Designing an antibody against rat alpha-1B-glycoprotein

The target is an Ig-like V-type domain of rat alpha-1B-glycoprotein. The site is a face of beta strands and adjoining loops, with a mix of hydrophobic, polar and charged side chains. The binder is an antibody Fv, made of heavy and light variable domains.

Target sequence: GPAPKPRLEALWKGKVPLGHEAIFQCHGHVPRVSMELVREGFKTPFWMASTTSTSAFLKLSFVGPQHTGNYSCRYTALSPFTFESGISDPVEVVVEGS

Starting Fv: VH: EVQLVESGAEVKKPGASVKVSCKASGYTFTDNGITWVRQAPGQGLEWMGWINPEGGNTNYAQRLQGRVTMTTDTSTSTAYMELRSLRSDDTAVYYCARGIKRRGGKFTIYFQPWGQGTLVTVSS VL: DIQMTQSPSSLSASVGDRVTITCRASQSILNLLNWYQQKPGKAPKLLISAADTLQSGVPSRFSGSGSGTDFTLTISSLQPDDFATYYCQQGFNTHFTFGQGTKLEIK

In silico complex, binder last:
């Protein structure tokens, strides 16, 4: 089956102000991974970061009302094997105003 | 056939702005990110930034941060790149390209296809 | 940013020669490197993704290898159509970067 799912952590509290960043940390289980910030229904990741450690920061830049929703992360182990993890439990982003 | 077709060549004066368009066809526009890459005469490729067409999330090259804005119009499947406060060293061919995430065991992001390029000339 | 350095900057070669172009990353990018070919007045064309995966329709005389920081593009027997400029590009994170290019000229 897929590798164990990571944990996505919001590094802010409450709503995200319009035009600001939402910064997350994705906590995986193995080093040397590529991590993606994803949302169901969207095929392109919102952010990708690779790391030699087990975690990486992911973000939404310049948020607007359309960014309100549930986000997850996943990782791909890149060496010596390449396979994808399960999807993290979602984190809700609520963008203030509009 | 997947195609990216860019707007025509532009001649600008220093201090002006330029907005280049990139119309996509042959695929679902929101399925892939769009990158912009420029090439000054006789020089290599310089990555400028990319945009996720769904949601509008962007990432810009550090040396262009503050001068570049990338947007999309999903109703017309068109990406835009605006570069402000133009200088003579902004003279270049500006390309758009579709970002593809390779899946399976060999994960990476590469660019295919590319637009035909838009020459922007900045001169006094 | 991850710096990509290509070597050599230019070279001259004859039809039939074996040609090797290298690309070095300033930090490990695992195997997440792509190669492009560009002819004058044309947009770049993808040749190889993920260090060694040949794009559909690209002749088998092109091959790629490497991982970590050091990568190689090889043309086993140079053809007239291969005189062009070659670029590497890291696909390791969303802040993409290209090498400065290697111009391959006819001798």
């Amino acid at each position: 089956g897929p590798a164990p799912k990571p944990r996505l952590e919001a590094l802010w509290k409450g709503k995200v102000p319009l035009g600001h960043e939402a910064i997350f940390q994705c906590h995986g289980h193995v080093p040397r991974v590529s991590m993606e910030l994803v949302r169901e229904g969207f095929k392109t990741p919102f952010w990708m970061a690779s790391t030699t450690s087990t975690s990486a920061f992911l973000k939404l830049s310049f948020v607007g009302p359309q960014h309100t929703g549930n986000y997850s992360c996943r990782y791909t182990a890149l060496s010596p094997f390449t396979f994808e993890s399960g999807i993290s439990d979602p984190v809700e982003v609520v963008v203030e105003g509009s | 056939e997947v195609q990216l077709v860019e707007s025509g060549a532009e001649v600008k004066k220093p201090g002006a702005s330029v907005k280049v368009s990139c119309k996509a066809s042959g695929y679902t526009f929101t399925d892939n990110g769009i990158t912009w890459v420029r090439q000054a005469p006789g020089q290599g490729l310089e990555w400028m930034g990319w945009i996720n067409p769904e949601g509008g999330n962007t990432n810009y090259a550090q040396r262009l941060q503050g001068r570049v804005t990338m947007t999309t119009d999903t109703s017309t499947s068109t990406a835009y790149m605006e570069l402000r406060s133009l200088r003579s060293d902004d003279t270049a061919v500006y390309y758009c390209a579709r970002g593809i995430k390779r899946r399976g065991g060999k994960f990476t992001i590469y660019f295919q296809p590319w637009g035909q390029g838009t020459l922007v000339t900045v001169s006094s | 940013d991850i710096q990509m350095t290509q070597s050599p900057s230019s070279l001259s070669a004859s039809v039939g020669d074996r040609v090797t172009i290298t690309c070095r990353a300033s930090q490990s990018i695992l195997n997440l490197l792509n190669w492009y070919q560009q002819k004058p007045g044309k947009a770049p064309k993808l040749l190889i993704s993920a260090a060694d995966t040949l794009q559909s329709g690209v002749p088998s005389r092109f091959s790629g290898s490497g991982s970590g920081t050091d990568f190689t593009l090889t043309i086993s027997s140079l053809q007239p159509d291969d005189f062009a400029t070659y670029y590497c590009q890291q696909g390791f994170n969303t802040h993409f970067t290209f090498g400065q290019g290697t111009k391959l000229e006819i001798k």

Nothing here is measured: structures and effects on binding alike come from a prediction model. Numbering runs sequentially along each chain and follows no antibody scheme. Each mutant is built on, and compared with, the best design so far, called the incumbent.

1. Q: True or false: light leucine 30 to arginine strengthens predicted binding. A: False; it gets weaker. In CDR-L1, Leu30 lies against target Arg32 and Leu78. The mutant has no reliable pose, so its contacts are unknown, but a positive charge beside target Arg32 is a plausible liability. Leucine stays.

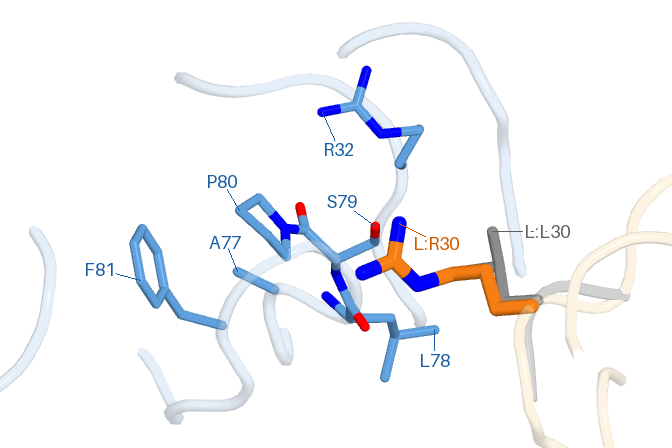
Light leucine 30 to arginine, overlaid on the earlier pose near target Arg32 and Leu78, with the old side chain gray, the new one orange and target residues blue. Dashes in these pictures mark polar contacts in a single prediction; only those that persist from model to model count as bonds in the text.

2. Q: Is predicted binding enhanced by heavy asparagine 32 to arginine? A: No, it is essentially unaltered. The backbone of Asn32, in CDR-H1, hydrogen-bonds to target Thr44, whereas arginine only grazes that residue. The bond appears dispensable, and the incumbent stands.

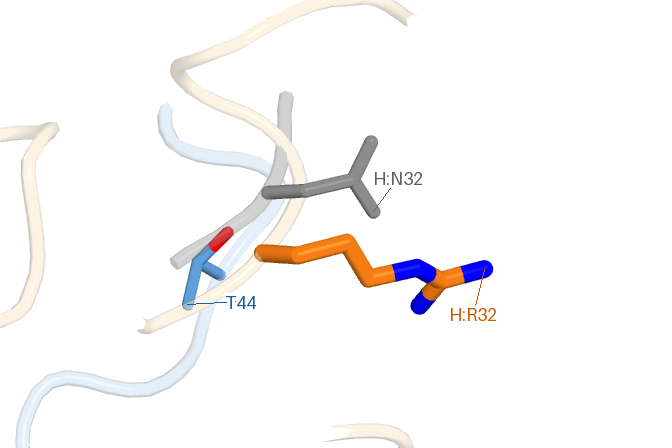
Heavy asparagine 32 to arginine, beside target Thr44.

3. Q: Is it true that heavy aspartate 31 to phenylalanine, with light threonine 94 to serine, would leave binding unaffected? A: Yes, the prediction hardly moves. In CDR-H1, Asp31 has a salt bridge to target Lys43 and a backbone hydrogen bond to target Thr44; phenylalanine simply rests against the lysine. In CDR-L3, serine preserves threonine's hydrogen bond to the target Met48 backbone, adds a bond between the backbones and contacts target Trp47. Gains and losses may cancel. Neither substitution is kept.

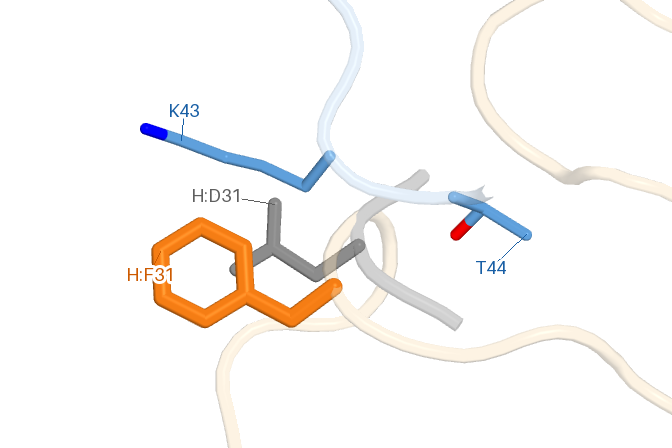
Heavy aspartate 31 to phenylalanine, with target Lys43 and Thr44.

4. Q: Does predicted binding rise after heavy aspartate 31 to asparagine and heavy phenylalanine 107 to leucine? A: No, it falls. Asparagine lacks the charge that pairs with target Lys43, and leucine removes the CDR-H3 ring lying on target Ser34, Met48 and Leu78. Mutant 3 tolerates losing that charge, which casts suspicion on leucine, but without a trustworthy pose or separate tests the cause stays open. Both are dropped.

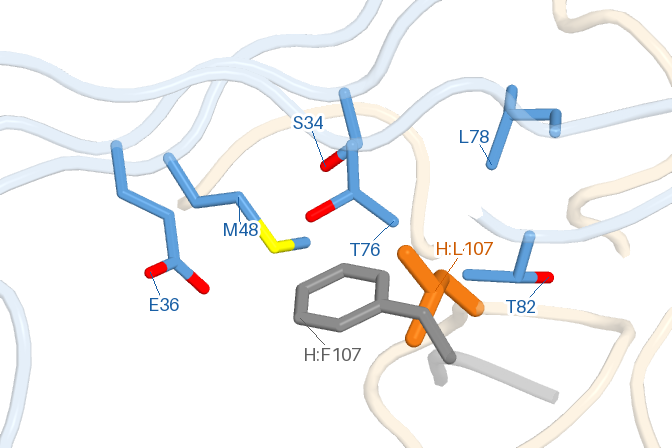
Heavy phenylalanine 107 to leucine, near target Ser34, Met48 and Leu78.

5. Q: Does the mutant with heavy asparagine 57 to glutamine and heavy phenylalanine 107 to tyrosine gain or lose affinity? A: It gains predicted affinity. In CDR-H2, Asn57 hydrogen-bonds to the backbone of target Phe46 and Ser61; the longer glutamine keeps the Ser61 bond and packs against target Phe46 and Leu60. Tyr107 gives up target Met48 but stays on Ser34 and Leu78, and its hydroxyl reaches target Glu36. Heavy-chain hydrogen bonds to target Thr44 and Gln66 disappear. Either substitution could drive the gain, and both enter the incumbent.

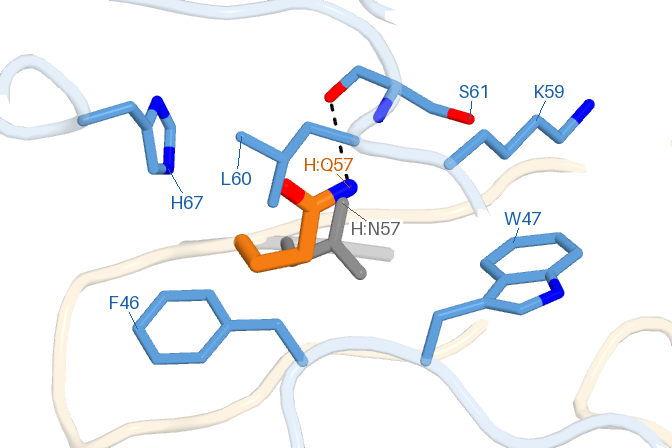
Heavy asparagine 57 to glutamine, among target Phe46, Leu60 and Ser61.

6. Q: Is light threonine 94 to proline likely to harm binding? A: No, it is predicted to help greatly. In the incumbent, Thr94 merely packs against target Met48; proline sits against target Trp47 instead. Elsewhere, heavy Arg103 gains a salt bridge to target Glu36, and heavy Tyr107 a hydrogen bond to target Ser34. Proline suits aromatic faces and restricts the backbone, so it may both fit the tryptophan and steady CDR-L3. It is carried forward.

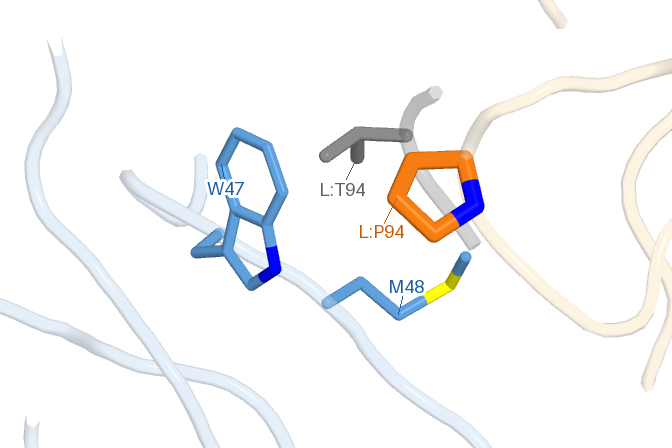
Light threonine 94 to proline, with target Trp47 and Met48.

7. Q: True or false: light leucine 32 to glutamate strengthens predicted binding. A: False; it is essentially unchanged. Leu32, in CDR-L1, only brushes target Ser50 and Leu78, while glutamate hydrogen-bonds to Ser50. Heavy Thr30 also gains a bond to target Lys43. These gains may only repay the cost of taking a carboxylate out of water. Leucine remains.

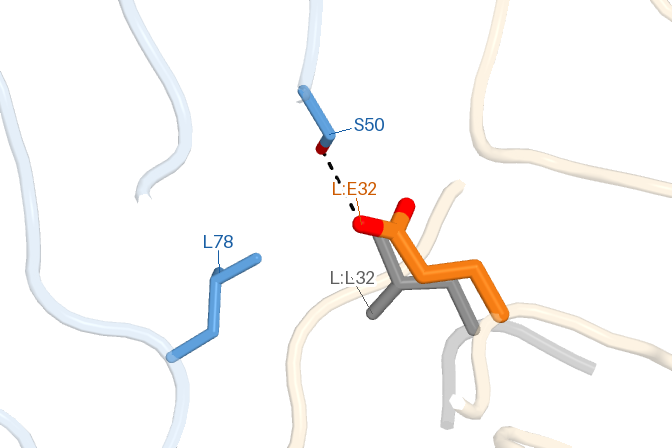
Light leucine 32 to glutamate, near target Ser50 and Leu78.

8. Q: Is predicted binding enhanced by light leucine 30 to isoleucine? A: Yes, it is enhanced. Leu30 now contacts target Arg32 and Thr52; isoleucine holds both and adds target Leu78, although heavy Gly105 loses its backbone bond to target Thr82. Given the arginine result, this spot seems to prefer an uncharged side chain, with branching near the backbone improving the fit. Ile30 joins the incumbent.

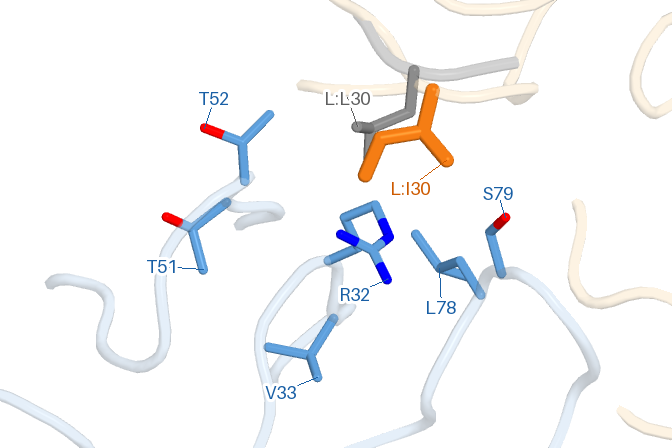
Light leucine 30 to isoleucine, with target Arg32, Thr52 and Leu78.

9. Q: Is it true that light leucine 32 to glutamate, now alongside light Ile30, would leave binding unaffected? A: No, predicted binding drops. Leu32 here packs against target Leu78. Glutamate again bonds to target Ser50, and the heavy Gly105 bond returns, but light Ile30 loses target Leu78 and light Phe92 loses a backbone bond to Ser50. Unlike in mutant 7, the charge seems to disrupt a well-formed hydrophobic cluster. The incumbent stands.

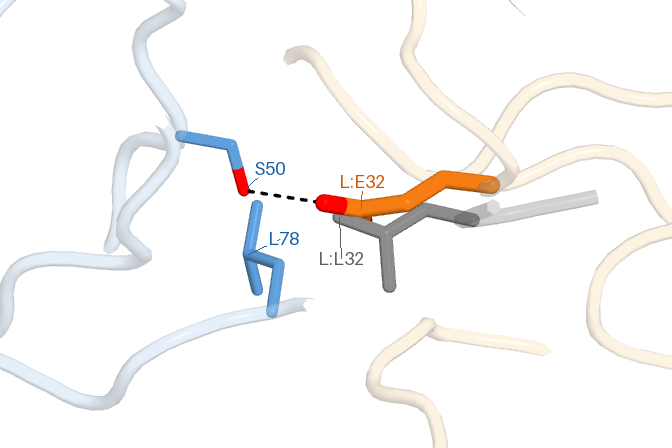
Light leucine 32 to glutamate in the Ile30 background, near target Ser50 and Leu78.

10. Q: Does predicted binding rise after heavy lysine 101 to leucine? A: No, it falls. Lys101, in CDR-H3, touches target Pro45 and forms a salt bridge with target Glu36. Leucine contacts target Pro45 and Met48 but cannot pair with the acid. Heavy Arg103 also loses a salt bridge to target Glu84, and heavy Tyr107 its contact with target Thr76. Charge appears more valuable here than hydrophobic contact, and lysine is retained.

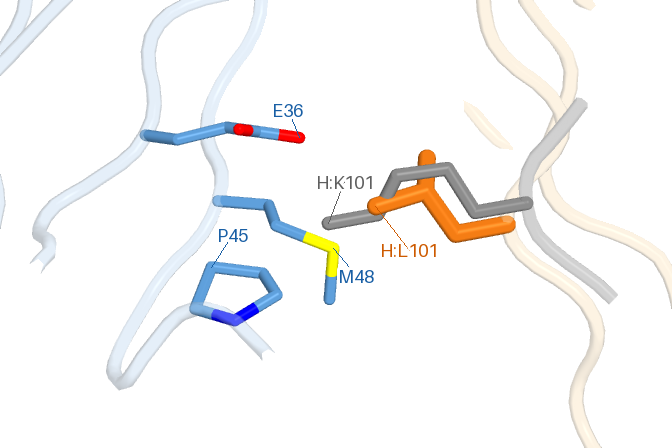
Heavy lysine 101 to leucine, with target Glu36, Pro45 and Met48.

11. Q: Does the mutant with heavy glycine 55 to asparagine and light histidine 95 to serine gain or lose affinity? A: It gains predicted affinity. Gly55, in CDR-H2, scarcely reaches target Phe42 and His67. Asparagine lies against target Phe42 and Phe46 and hydrogen-bonds to the target Pro45 backbone. Neither residue at light 95, in CDR-L3, makes lasting target contact. Asn55 offers the visible explanation, though serine could act indirectly. Both are kept.

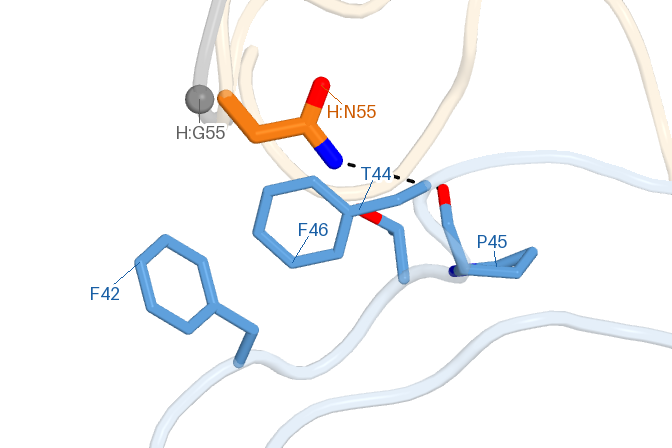
Heavy glycine 55 to asparagine, near target Phe42, Pro45 and Phe46.

12. Q: Is heavy threonine 58 to valine likely to harm binding? A: No, it is predicted to be neutral. This CDR-H2 residue bonds to target Ser61 through its backbone, which valine does equally. Added contact with target Phe62 brings no clear benefit, so threonine stays.

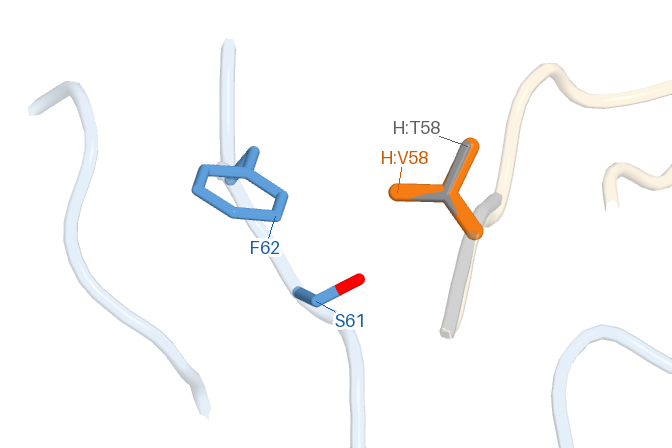
Heavy threonine 58 to valine, beside target Ser61 and Phe62.

13. Q: True or false: light asparagine 93 to histidine strengthens predicted binding. A: False; it is about the same. Asn93, in CDR-L3, just skims target Met48, and histidine makes no persistent contact. Little seems to be at stake, and the incumbent is unchanged.

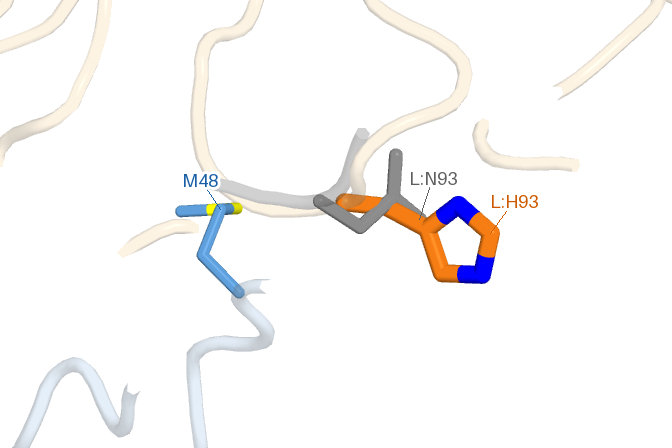
Light asparagine 93 to histidine, near target Met48.

14. Q: Is predicted binding enhanced by heavy asparagine 55 to tyrosine with light leucine 32 to glycine? A: No, it is greatly diminished. Tyrosine stays on target Phe42 and Phe46, trading the Pro45 bond for bonds to target Arg39 and the backbone of Gln66 and His67. Glycine abandons target Leu78. Despite some new contacts elsewhere, heavy Trp50 leaves target Trp47, and heavy Tyr107 loses its Ser34 bond and Thr76 contact. The bulky ring may displace the binder, the glycine may leave a cavity, or both. Neither is kept.

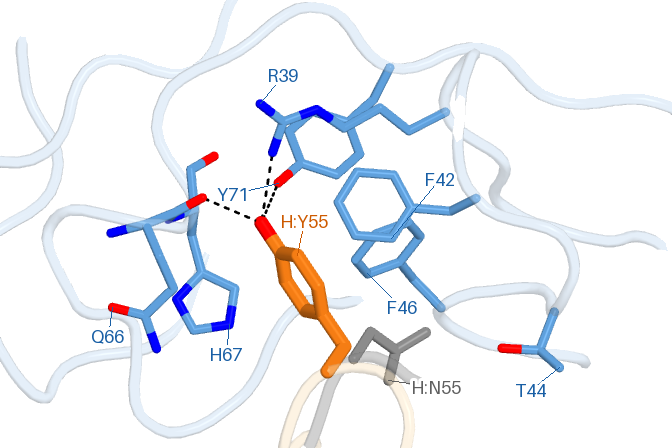
Heavy asparagine 55 to tyrosine, among target Arg39, Phe42, Phe46, Gln66 and His67.

15. Q: Is it true that light phenylalanine 92 to leucine would leave binding unaffected? A: No, predicted binding drops. Phe92, in CDR-L3, covers target Ser50 and Thr51 while its backbone hydrogen-bonds to Ser50. Leucine retains only the Ser50 packing, and light Asn93 takes over from Pro94 against target Met48. The ring probably helps position the loop against this strand. Phenylalanine stays.

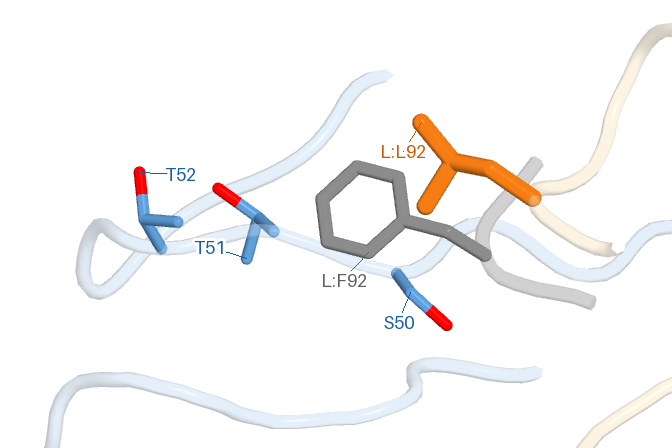
Light phenylalanine 92 to leucine, with target Ser50, Thr51 and Thr52.

The best design is mutant 11, carrying heavy Asn55, Gln57 and Tyr107 and light Ile30, Pro94 and Ser95. Its interface is confidently modelled, and it is predicted to bind far better than the starting Fv.

Final Fv: VH: EVQLVESGAEVKKPGASVKVSCKASGYTFTDNGITWVRQAPGQGLEWMGWINPENGQTNYAQRLQGRVTMTTDTSTSTAYMELRSLRSDDTAVYYCARGIKRRGGKYTIYFQPWGQGTLVTVSS VL: DIQMTQSPSSLSASVGDRVTITCRASQSIINLLNWYQQKPGKAPKLLISAADTLQSGVPSRFSGSGSGTDFTLTISSLQPDDFATYYCQQGFNPSFTFGQGTKLEIK

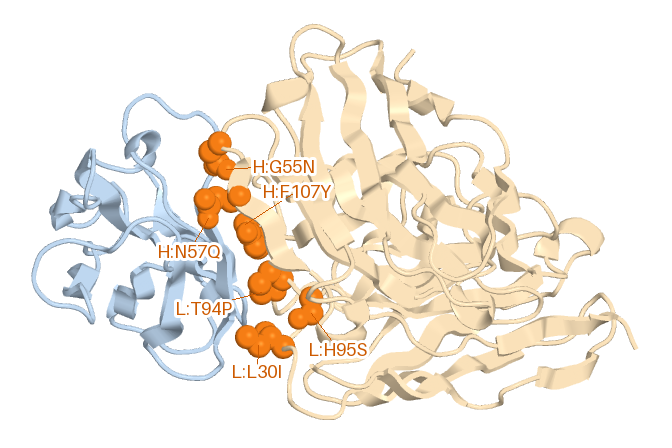
The final complex, with the target pale blue, the binder pale orange and side chains that differ from the start as orange spheres.

The predictions favor a light chain that offers shaped, nonpolar side chains: proline at 94 against target Trp47 and Met48, an aromatic ring at 92 over target Ser50 and Thr51, and isoleucine at 30 with leucine at 32 around target Leu78. On the heavy chain, they favor a positive charge at 101, supported by Arg103, facing target Glu36. Tyrosine at heavy 107 and amides at heavy 55 and 57 combine packing with hydrogen bonds, although each arrives with a partner substitution and none is isolated.

The predictions argue against charges at light 30 and 32 near target Leu78, against leucine at heavy 101 or light 92, and against pairing a bulky heavy 55 with a glycine at light 32. Heavy 32, heavy 58 and light 93 tolerate the substitutions tried but gain nothing from them.